# Reviewing a minibinder against N-acetylmuramoyl-L-alanine amidase

Target, an N-acetylmuramoyl-L-alanine amidase from Pseudomonadota, or possibly one domain of it: MKKRTQTKRIVVHCSATKAHQTHVDAALIRDWHVNDNGWSDIGYNAVILRDGTIEMGRQEGAAGAHARGYNHDSFAICLVGGMAIDGSAENNFTKDQFESAELYIRGLLHWYQGAEVIGHRDLPGVTKQCPCFDVQPWWSELNEMA

Starting design, a 92-residue minibinder: QKKKKEKDKDKIEIIFFELQIKVLNEFLDKKKKFKKEIKLSDEQIKELREIITEIYYEFLDEFKKMGLEDYIEEWSKRFNGLFDKILKVLFN

The predicted pose of the binder on its target:
Amino acid sequence: MKKRTQTKRIVVHCSATKAHQTHVDAALIRDWHVNDNGWSDIGYNAVILRDGTIEMGRQEGAAGAHARGYNHDSFAICLVGGMAIDGSAENNFTKDQFESAELYIRGLLHWYQGAEVIGHRDLPGVTKQCPCFDVQPWWSELNEMA
Amino acid sequence: QKKKKEKDKDKIEIIFFELQIKVLNEFLDKKKKFKKEIKLSDEQIKELREIITEIYYEFLDEFKKMGLEDYIEEWSKRFNGLFDKILKVLFN
Repeated sequence: MKKRTQTKRIVVHCSATKAHQTHVDAALIRDWHVNDNGWSDIGYNAVILRDGTIEMGRQEGAAGAHARGYNHDSFAICLVGGMAIDGSAENNFTKDQFESAELYIRGLLHWYQGAEVIGHRDLPGVTKQCPCFDVQPWWSELNEMA
Repeated sequence: QKKKKEKDKDKIEIIFFELQIKVLNEFLDKKKKFKKEIKLSDEQIKELREIITEIYYEFLDEFKKMGLEDYIEEWSKRFNGLFDKILKVLFN
């Protein structure tokens, strides 16, 4: 398994699942990625469930499989959700998920000092709506609250 | 010597991420169980302190097992800071 050479970015993804699909967790996503897509492991380094529970994904230090050209220097966090009932992109994440994401990212930044916090769709060349909300304004607002 | 520091950094990274997830999940679980409280009682604060103390001793034990005793002081300070942040964000 490839090792991350440096962590320059924390990239926030979504699972593109509906709000009522509360059973989606790291094990189910791993099953999709390994058994349906033929990957060696889950593509994300961590998964944040609908109730805010944080689960380990791909082995620590290992490069993810979530953003071509950026896996070797990015840490990937997946928030379960992001799809409306009609299949369109929707910011439908829970308060617990946003609280967990904030705390987890702050801990990651303690380790990966200077890393940029962005969404999947903020990467150059990405046309997908993932993670279905604006990560950088969200993160900036949290850091400006005094 | 440079090779040793890189191996120590890898070991610390493993411990830190596992510990971080454990702490956050334990406190999220307690938040759900305390959901009817407007303000934490002294007993609820004591319960949270007991949980963090147990996890702190696991942290110390892991550092000792992996030969990382020289890093204990630095990382104990970071661990204590985490508790304060978790209380603020989860239990305002």

The site centres on a target helix that runs from acidic Asp96 and Glu99, past Leu103, Tyr104 and Gly107, to His110 and Trp111. Beside it lie the target's strand residues Ile54 and Met56 and loop residues Lys3, Asp51 and Glu60. The binder's helix 1 spans this surface, while its helix 3 meets the target helix.

All structures and binding outcomes here are computed, not measured. Each trial makes substitutions in the template, meaning the best design so far.

## Trial 1: K31Q/L90M

Swapping in K31Q/L90M is predicted to weaken binding. Binder Lys31 forms salt bridges with target Asp96 and Glu99, whereas Gln31 only hydrogen-bonds to Glu99. Met90 keeps the leucine's contact with target Leu103 but loses Glu99. Removing a positive charge beside an acidic patch is a plausible cost, though either substitution could be responsible. The starting design remains the template.

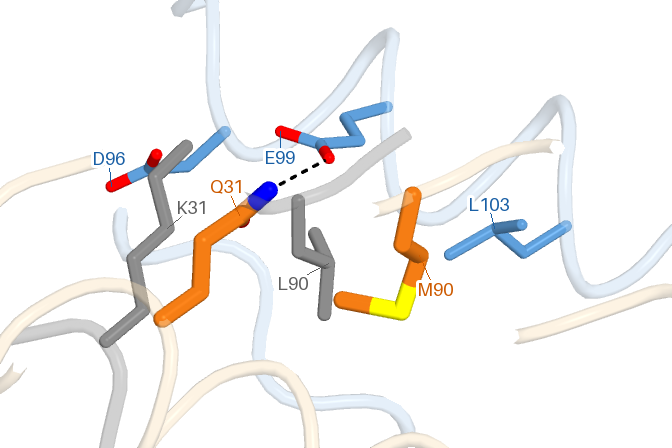
K31Q/L90M near target Asp96, Glu99 and Leu103, with old side chains in gray, new ones in orange and target residues in blue. Throughout, dashed lines are the polar contacts of just the one model drawn; the discussion ignores those that don't recur across predictions.

## Trial 2: E13F/Q20M

If E13F/Q20M is made, binding is likely to be poorer. In the template, Glu13 pairs with target Arg4, rests against Trp111 and hydrogen-bonds to Tyr112, while binder Gln20 bonds to the backbone of target Tyr104. The variant cannot be placed reliably, so blaming the loss of these polar groups is only an inference. Neither substitution is kept.

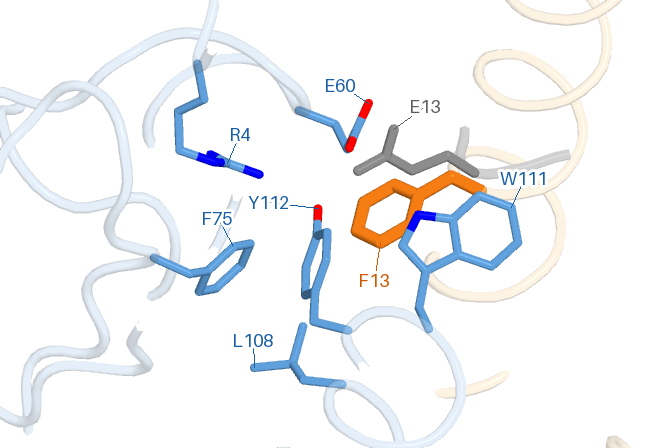
E13F among target residues including Arg4, Glu60, Trp111 and Tyr112.

## Trial 3: I14E/F16D/I21A

I14E/F16D/I21A is likely a major setback and is dropped. The template's Ile14 touches target Glu60, its Phe16 covers Gly107 and Trp111, and its Ile21 sits among Ile54, Met56 and Tyr104. No dependable bound structure emerges for the variant. Stripping away nonpolar surface while adding acid near target Glu60 could explain the loss.

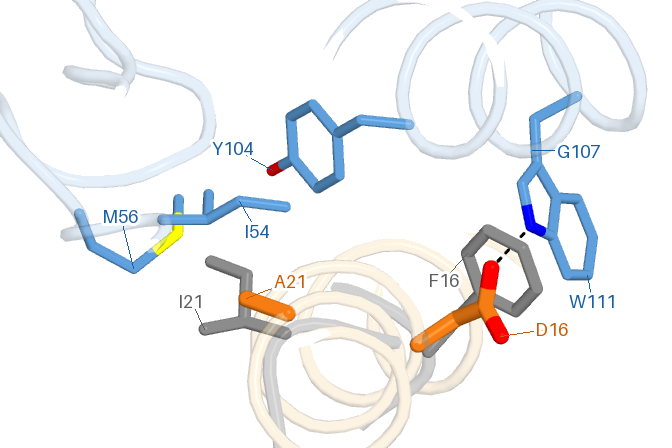
I21A and F16D with target Ile54, Met56, Tyr104, Gly107 and Trp111.

## Trial 4: D10L/F16N

With D10L/F16N introduced, predicted affinity falls sharply, and the template stands. Binder Leu10 cannot keep the aspartate's salt bridge to target Lys3, and Asn16 offers no aromatic ring to target Trp111. The new contacts are uncertain, but this large loss and the previous one share the removal of Phe16.

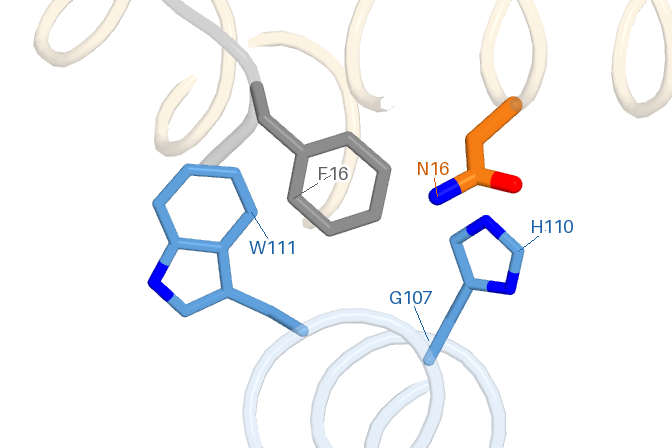
F16N laid onto the template's pose, beside target Gly107, His110 and Trp111.

## Trial 5: E13K/R78K

The E13K/R78K variant is expected to bind about as strongly as the template. Binder Lys13 gives up target Arg4 and Tyr112, keeps Trp111 and reaches Glu60. Binder Lys78 adds a hydrogen bond to the existing contact with target His110, while the salt bridge from Asp10 to target Lys3 disappears. Gains and losses may cancel, and the pair is not adopted.

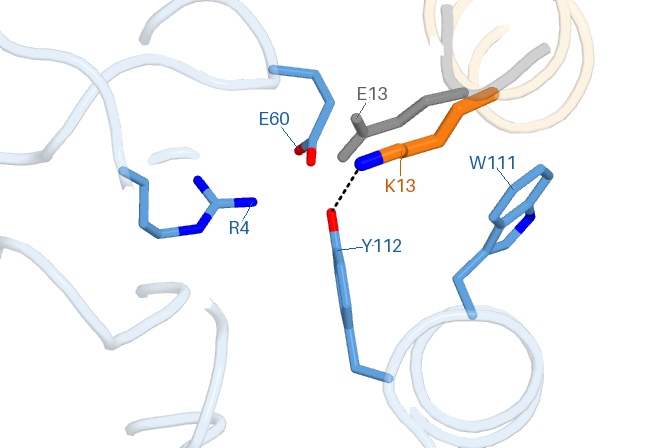
E13K with target Arg4, Glu60, Trp111 and Tyr112.

## Trial 6: R78Q/V89A

Swapping in R78Q/V89A leaves predicted binding about the same, so the template is unchanged. Where binder Arg78 leans on target His110, Gln78 makes a backbone hydrogen bond to it and touches Trp111, which binder Trp75 no longer reaches. Ala89 keeps target Leu103 but loses Glu99. Binder Leu28 and Lys31 now lie against that glutamate, perhaps compensating.

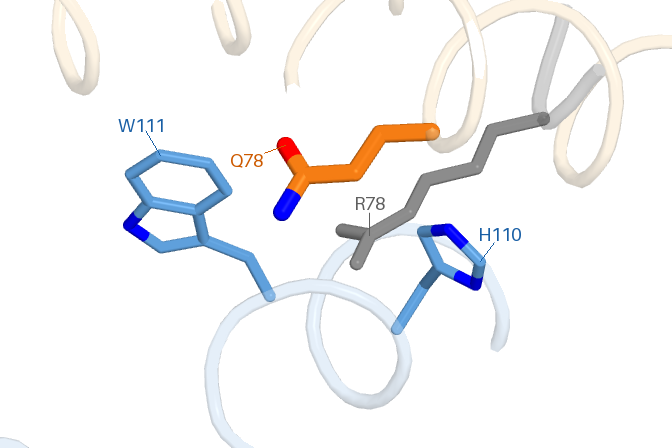
R78Q beside target His110 and Trp111.

## Trial 7: D10Q/I14K

If D10Q/I14K is made, binding is likely to be comparable. At binder position 10, the salt bridge with target Lys3 becomes a hydrogen bond, which may be an adequate replacement. Binder Lys14 only grazes target Glu60, where the isoleucine made steady contact, so the opposite charges yield no salt bridge. Neither substitution carries forward.

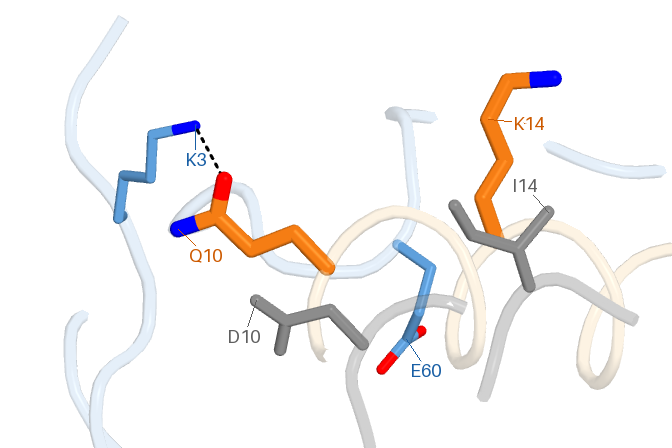
D10Q/I14K with target Lys3 and Glu60.

## Trial 8: I12T/F16Y

I12T/F16Y is likely a severe setback and is discarded. Binder Ile12 and Phe16 both lie against target Trp111 in the template, and the variant has no trustworthy placement. Both substitutions bring a hydroxyl to a largely nonpolar contact, where burying it may be costly. Keeping an aromatic ring at position 16 does not protect this pair.

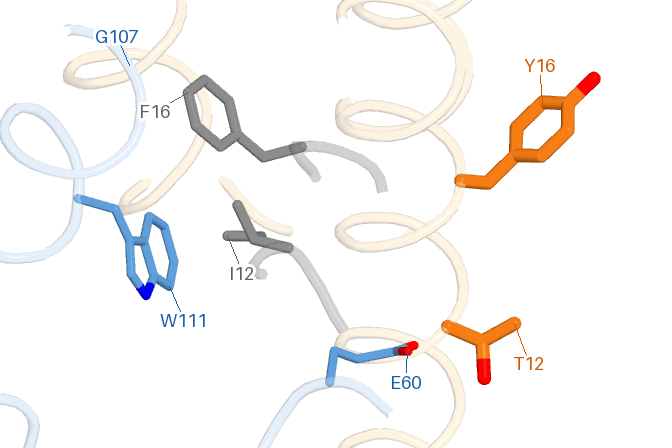
I12T/F16Y laid onto the template's pose, near target Glu60, Gly107 and Trp111.

## Trial 9: R78E/F91I

With R78E/F91I introduced, predicted affinity rises greatly, and this variant becomes the template. Binder Glu78 hydrogen-bonds to target His110, which the arginine simply rested against. Binder Leu82 gains contact with target Gly107 and His110, and binder Leu28 with target Asp96, suggesting a closer fit of the helices.

Position 91 has no persistent target contact before or after, but it could influence how the binder's helices settle. The gain therefore belongs to the pair.

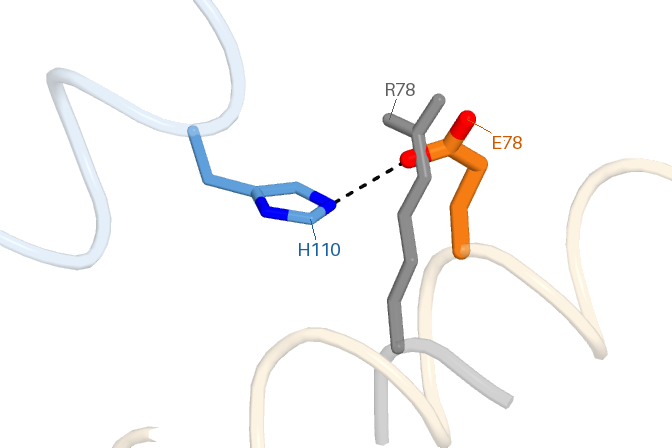
R78E beside target His110.

## Trial 10: E13R/I14D/L24V

The E13R/I14D/L24V variant is predicted to bind more strongly than the template, and replaces it. Binder position 13 turns from target Trp111 to form a salt bridge with Glu60, although Asp14 puts a like charge near that same glutamate. The smaller Val24 keeps target Ile54 and Leu103 but loses Tyr104.

Nearby, binder Leu28 moves from target Gly52 and Asp96 to Glu99 and Ser100, while binder Ile86 leaves target Leu103. The new salt bridge or the repacking may outweigh any repulsion at Asp14.

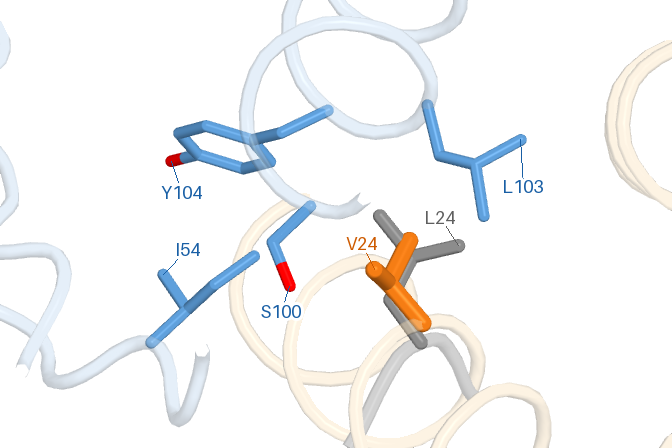
L24V with target Ile54, Ser100, Leu103 and Tyr104.

## Trial 11: K32R/G81K

Swapping in K32R/G81K is expected to give a stronger binder, and both substitutions join the template. By now, binder Lys32 pairs with target Asp96 and bonds to the Asp51 backbone. Arg32 instead bridges Asp96 and Glu99 and hydrogen-bonds to Ser100 and the Asp96 backbone. Its broad guanidinium group seems well suited to this cluster of oxygens.

Binder Lys81 only brushes target His110, though replacing a glycine that had no steady contact could stabilize helix 3. Binder Glu78 also gains target Trp111, and Ile86 regains target Leu103.

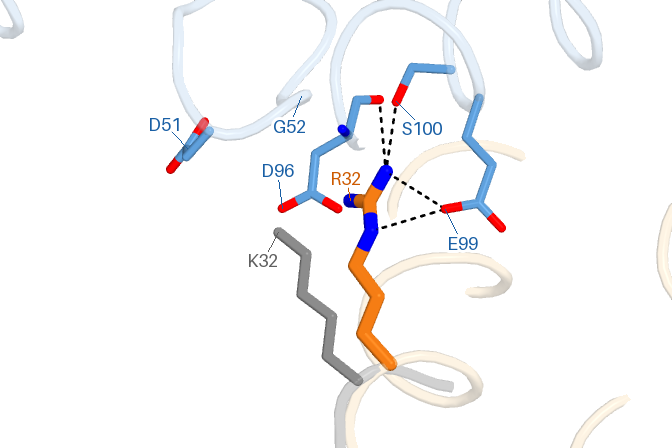
K32R with target Asp51, Gly52, Asp96, Glu99 and Ser100.

## Trial 12: R13K/F16K

If R13K/F16K is made, binding is likely to be poorer, so the template stays. Binder Lys13 scarcely reaches target Glu60 and loses the arginine's salt bridge. Lys16 still meets target Trp111, but a flexible, charged chain is probably a poor stand-in for a phenyl ring. Either change could account for the decline.

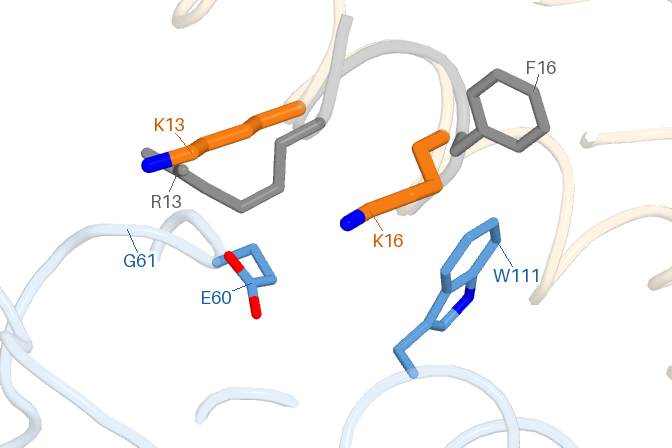
R13K/F16K with target Glu60, Gly61 and Trp111.

## Trial 13: F17E/I55V/I86L

F17E/I55V/I86L is likely a wash and is not retained. Like the phenylalanine, binder Glu17 touches target Glu60, now with like charges close together, but it adds a salt bridge to Arg4 and a bond to the Gly61 backbone. Binder Arg13 loses its salt bridge, possibly offsetting those gains. Leu86 adds target Arg106 to its contacts with Leu103 and Gly107, while position 55, in binder helix 2, stays out of the interface.

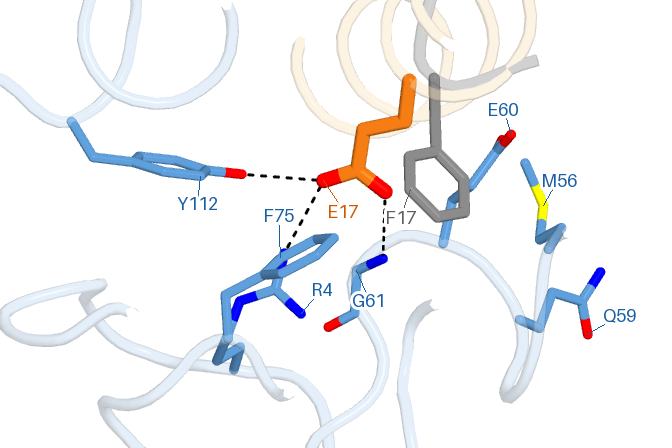
F17E among target residues including Arg4, Glu60 and Gly61.

## Trial 14: F16N/L90V

With F16N/L90V introduced, modelled affinity falls, and the pair is set aside. Binder Asn16 still touches target Trp111, and Val90 still touches target Leu103. However, binder Trp75 loses Trp111 and binder Ile86 loses target Gly107. The smaller side chains may keep their own partners while supporting the surrounding packing less well.

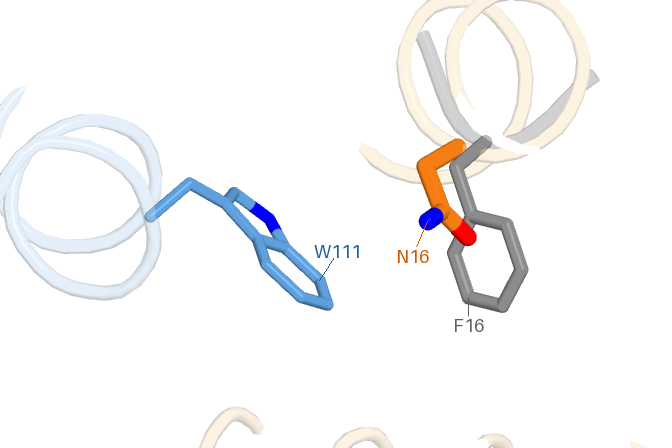
F16N against target Trp111.

## Trial 15: F16N/F17E/I21A

The F16N/F17E/I21A variant is predicted to bind more weakly than the template, which stands. Binder Asn16 stays on target Trp111, and Ala21 loses target Met56. Glu17 leaves target Glu60 for a salt bridge with Arg4 and contacts with Phe75, Tyr104 and Tyr112. Binder Asp10 and Arg13 both lose their salt bridges. Since F17E appears in a neutral combination in trial 13, suspicion leans toward the other substitutions.

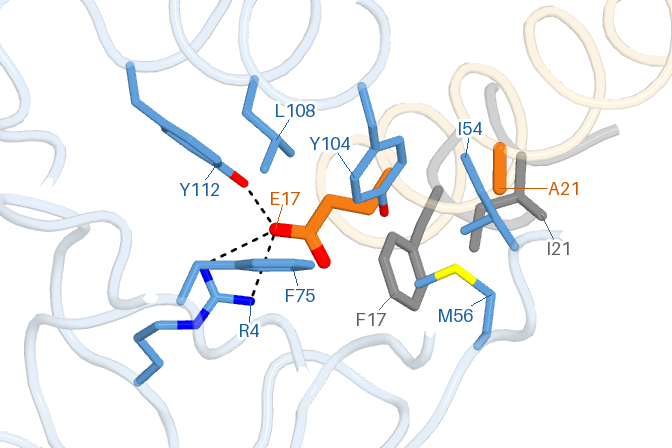
F17E and I21A among target residues including Arg4, Ile54, Met56, Tyr104 and Tyr112.

## Trial 16: I21A/V23A/L82V

Swapping in I21A/V23A/L82V is expected to give a roughly equal binder, and the template is kept. Ala21 again loses target Met56 while holding Ile54 and Tyr104. Val82 loses target Gly107 but holds His110 and Trp111, and position 23 has no lasting contact either way. New backbone bonds from binder Asp14 to target Glu60 and Gly61 may compensate. The tolerance of I21A here points toward F16N as the main liability in trial 15.

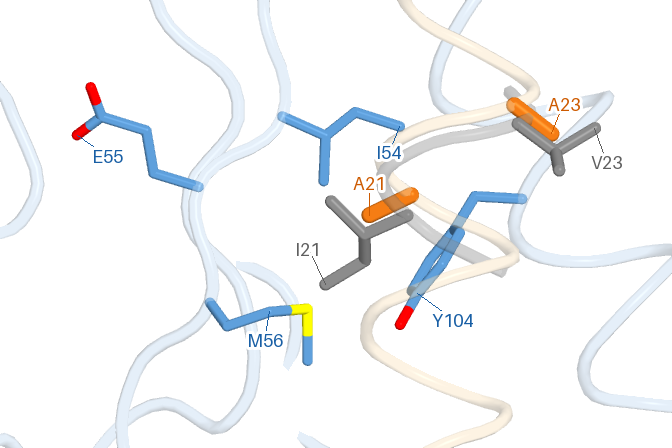
I21A and V23A with target Ile54, Glu55, Met56 and Tyr104.

## Trial 17: L82F/V89I

If L82F/V89I is made, binding is likely to be comparable. The larger side chains keep the same target partners: Gly107, His110 and Trp111 for Phe82, and Leu103 and Arg106 for Ile89. Binder Gln20 switches its hydrogen bond from target Trp111 to the Tyr104 backbone. The extra bulk seems to fit without helping and is not carried forward.

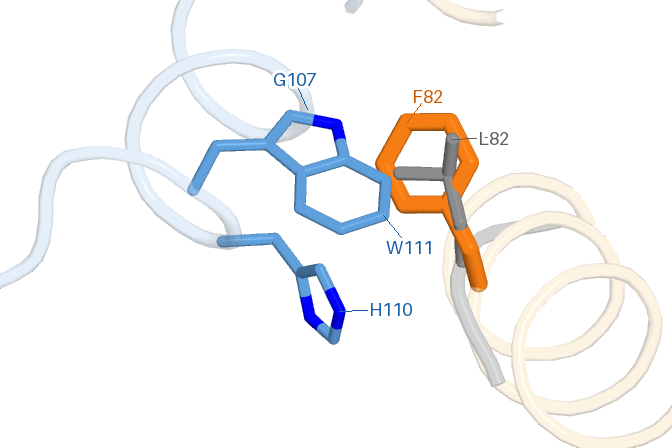
L82F with target Gly107, His110 and Trp111.

## Trial 18: Q20L/N25M/E78D

Q20L/N25M/E78D is likely a large setback and is not adopted. In the template, Gln20 hydrogen-bonds to target Trp111, Asn25 to the target Ile54 backbone, and Glu78 to target His110. Leucine and methionine lack the amide groups involved, and aspartate may be too short. The variant's bound arrangement is uncertain, so these explanations remain inferences.

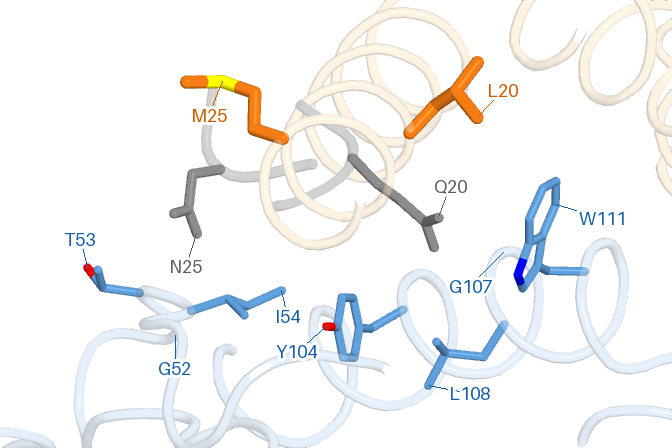
Q20L and N25M among target residues including Ile54, Tyr104, Gly107 and Trp111.

## The resulting design

The best design comes from trial 11 and carries E13R/I14D/L24V/K32R/R78E/G81K/F91I. It is predicted to bind far better than the start, with a confidently modelled interface.

Final sequence: QKKKKEKDKDKIRDIFFELQIKVVNEFLDKKRKFKKEIKLSDEQIKELREIITEIYYEFLDEFKKMGLEDYIEEWSKEFNKLFDKILKVLIN

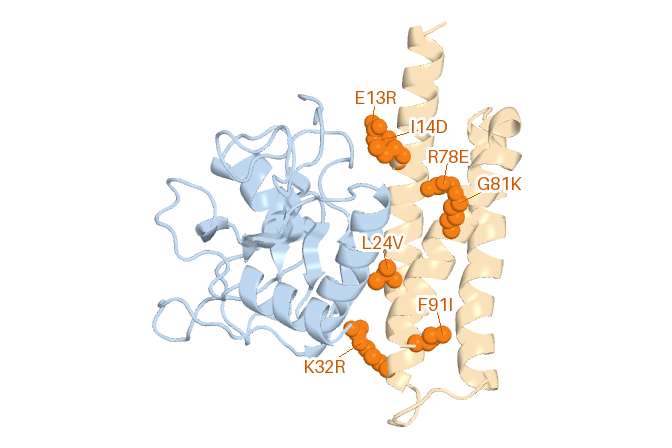
The whole final complex, with the target in pale blue, the binder in pale orange and side chains that differ from the start as orange spheres.

## What this target wants from a binder

The predictions favor a nonpolar centre, with binder Phe16 against target Trp111. Every variant replacing Phe16 fares worse, though none changes it alone. Aliphatic side chains at binder positions 21, 24, 28, 82, 86, 89 and 90 cover the target surface around Ile54, Leu103 and Gly107. Size appears flexible at 21, 82 and 89, whereas both combinations that replace Leu90 lose ground.

Around that centre, the favored binder has amides at 20 and 25 for hydrogen bonding and Glu78 facing target His110. It places Arg13 by target Glu60, and Lys31 and Arg32 at the target's Asp96 and Glu99 patch. These preferences are all inferred from combined substitutions.

The predictions argue against adding polarity at binder positions 12 and 16, making 20 and 25 nonpolar, or removing positive charge beside the target's acidic patch.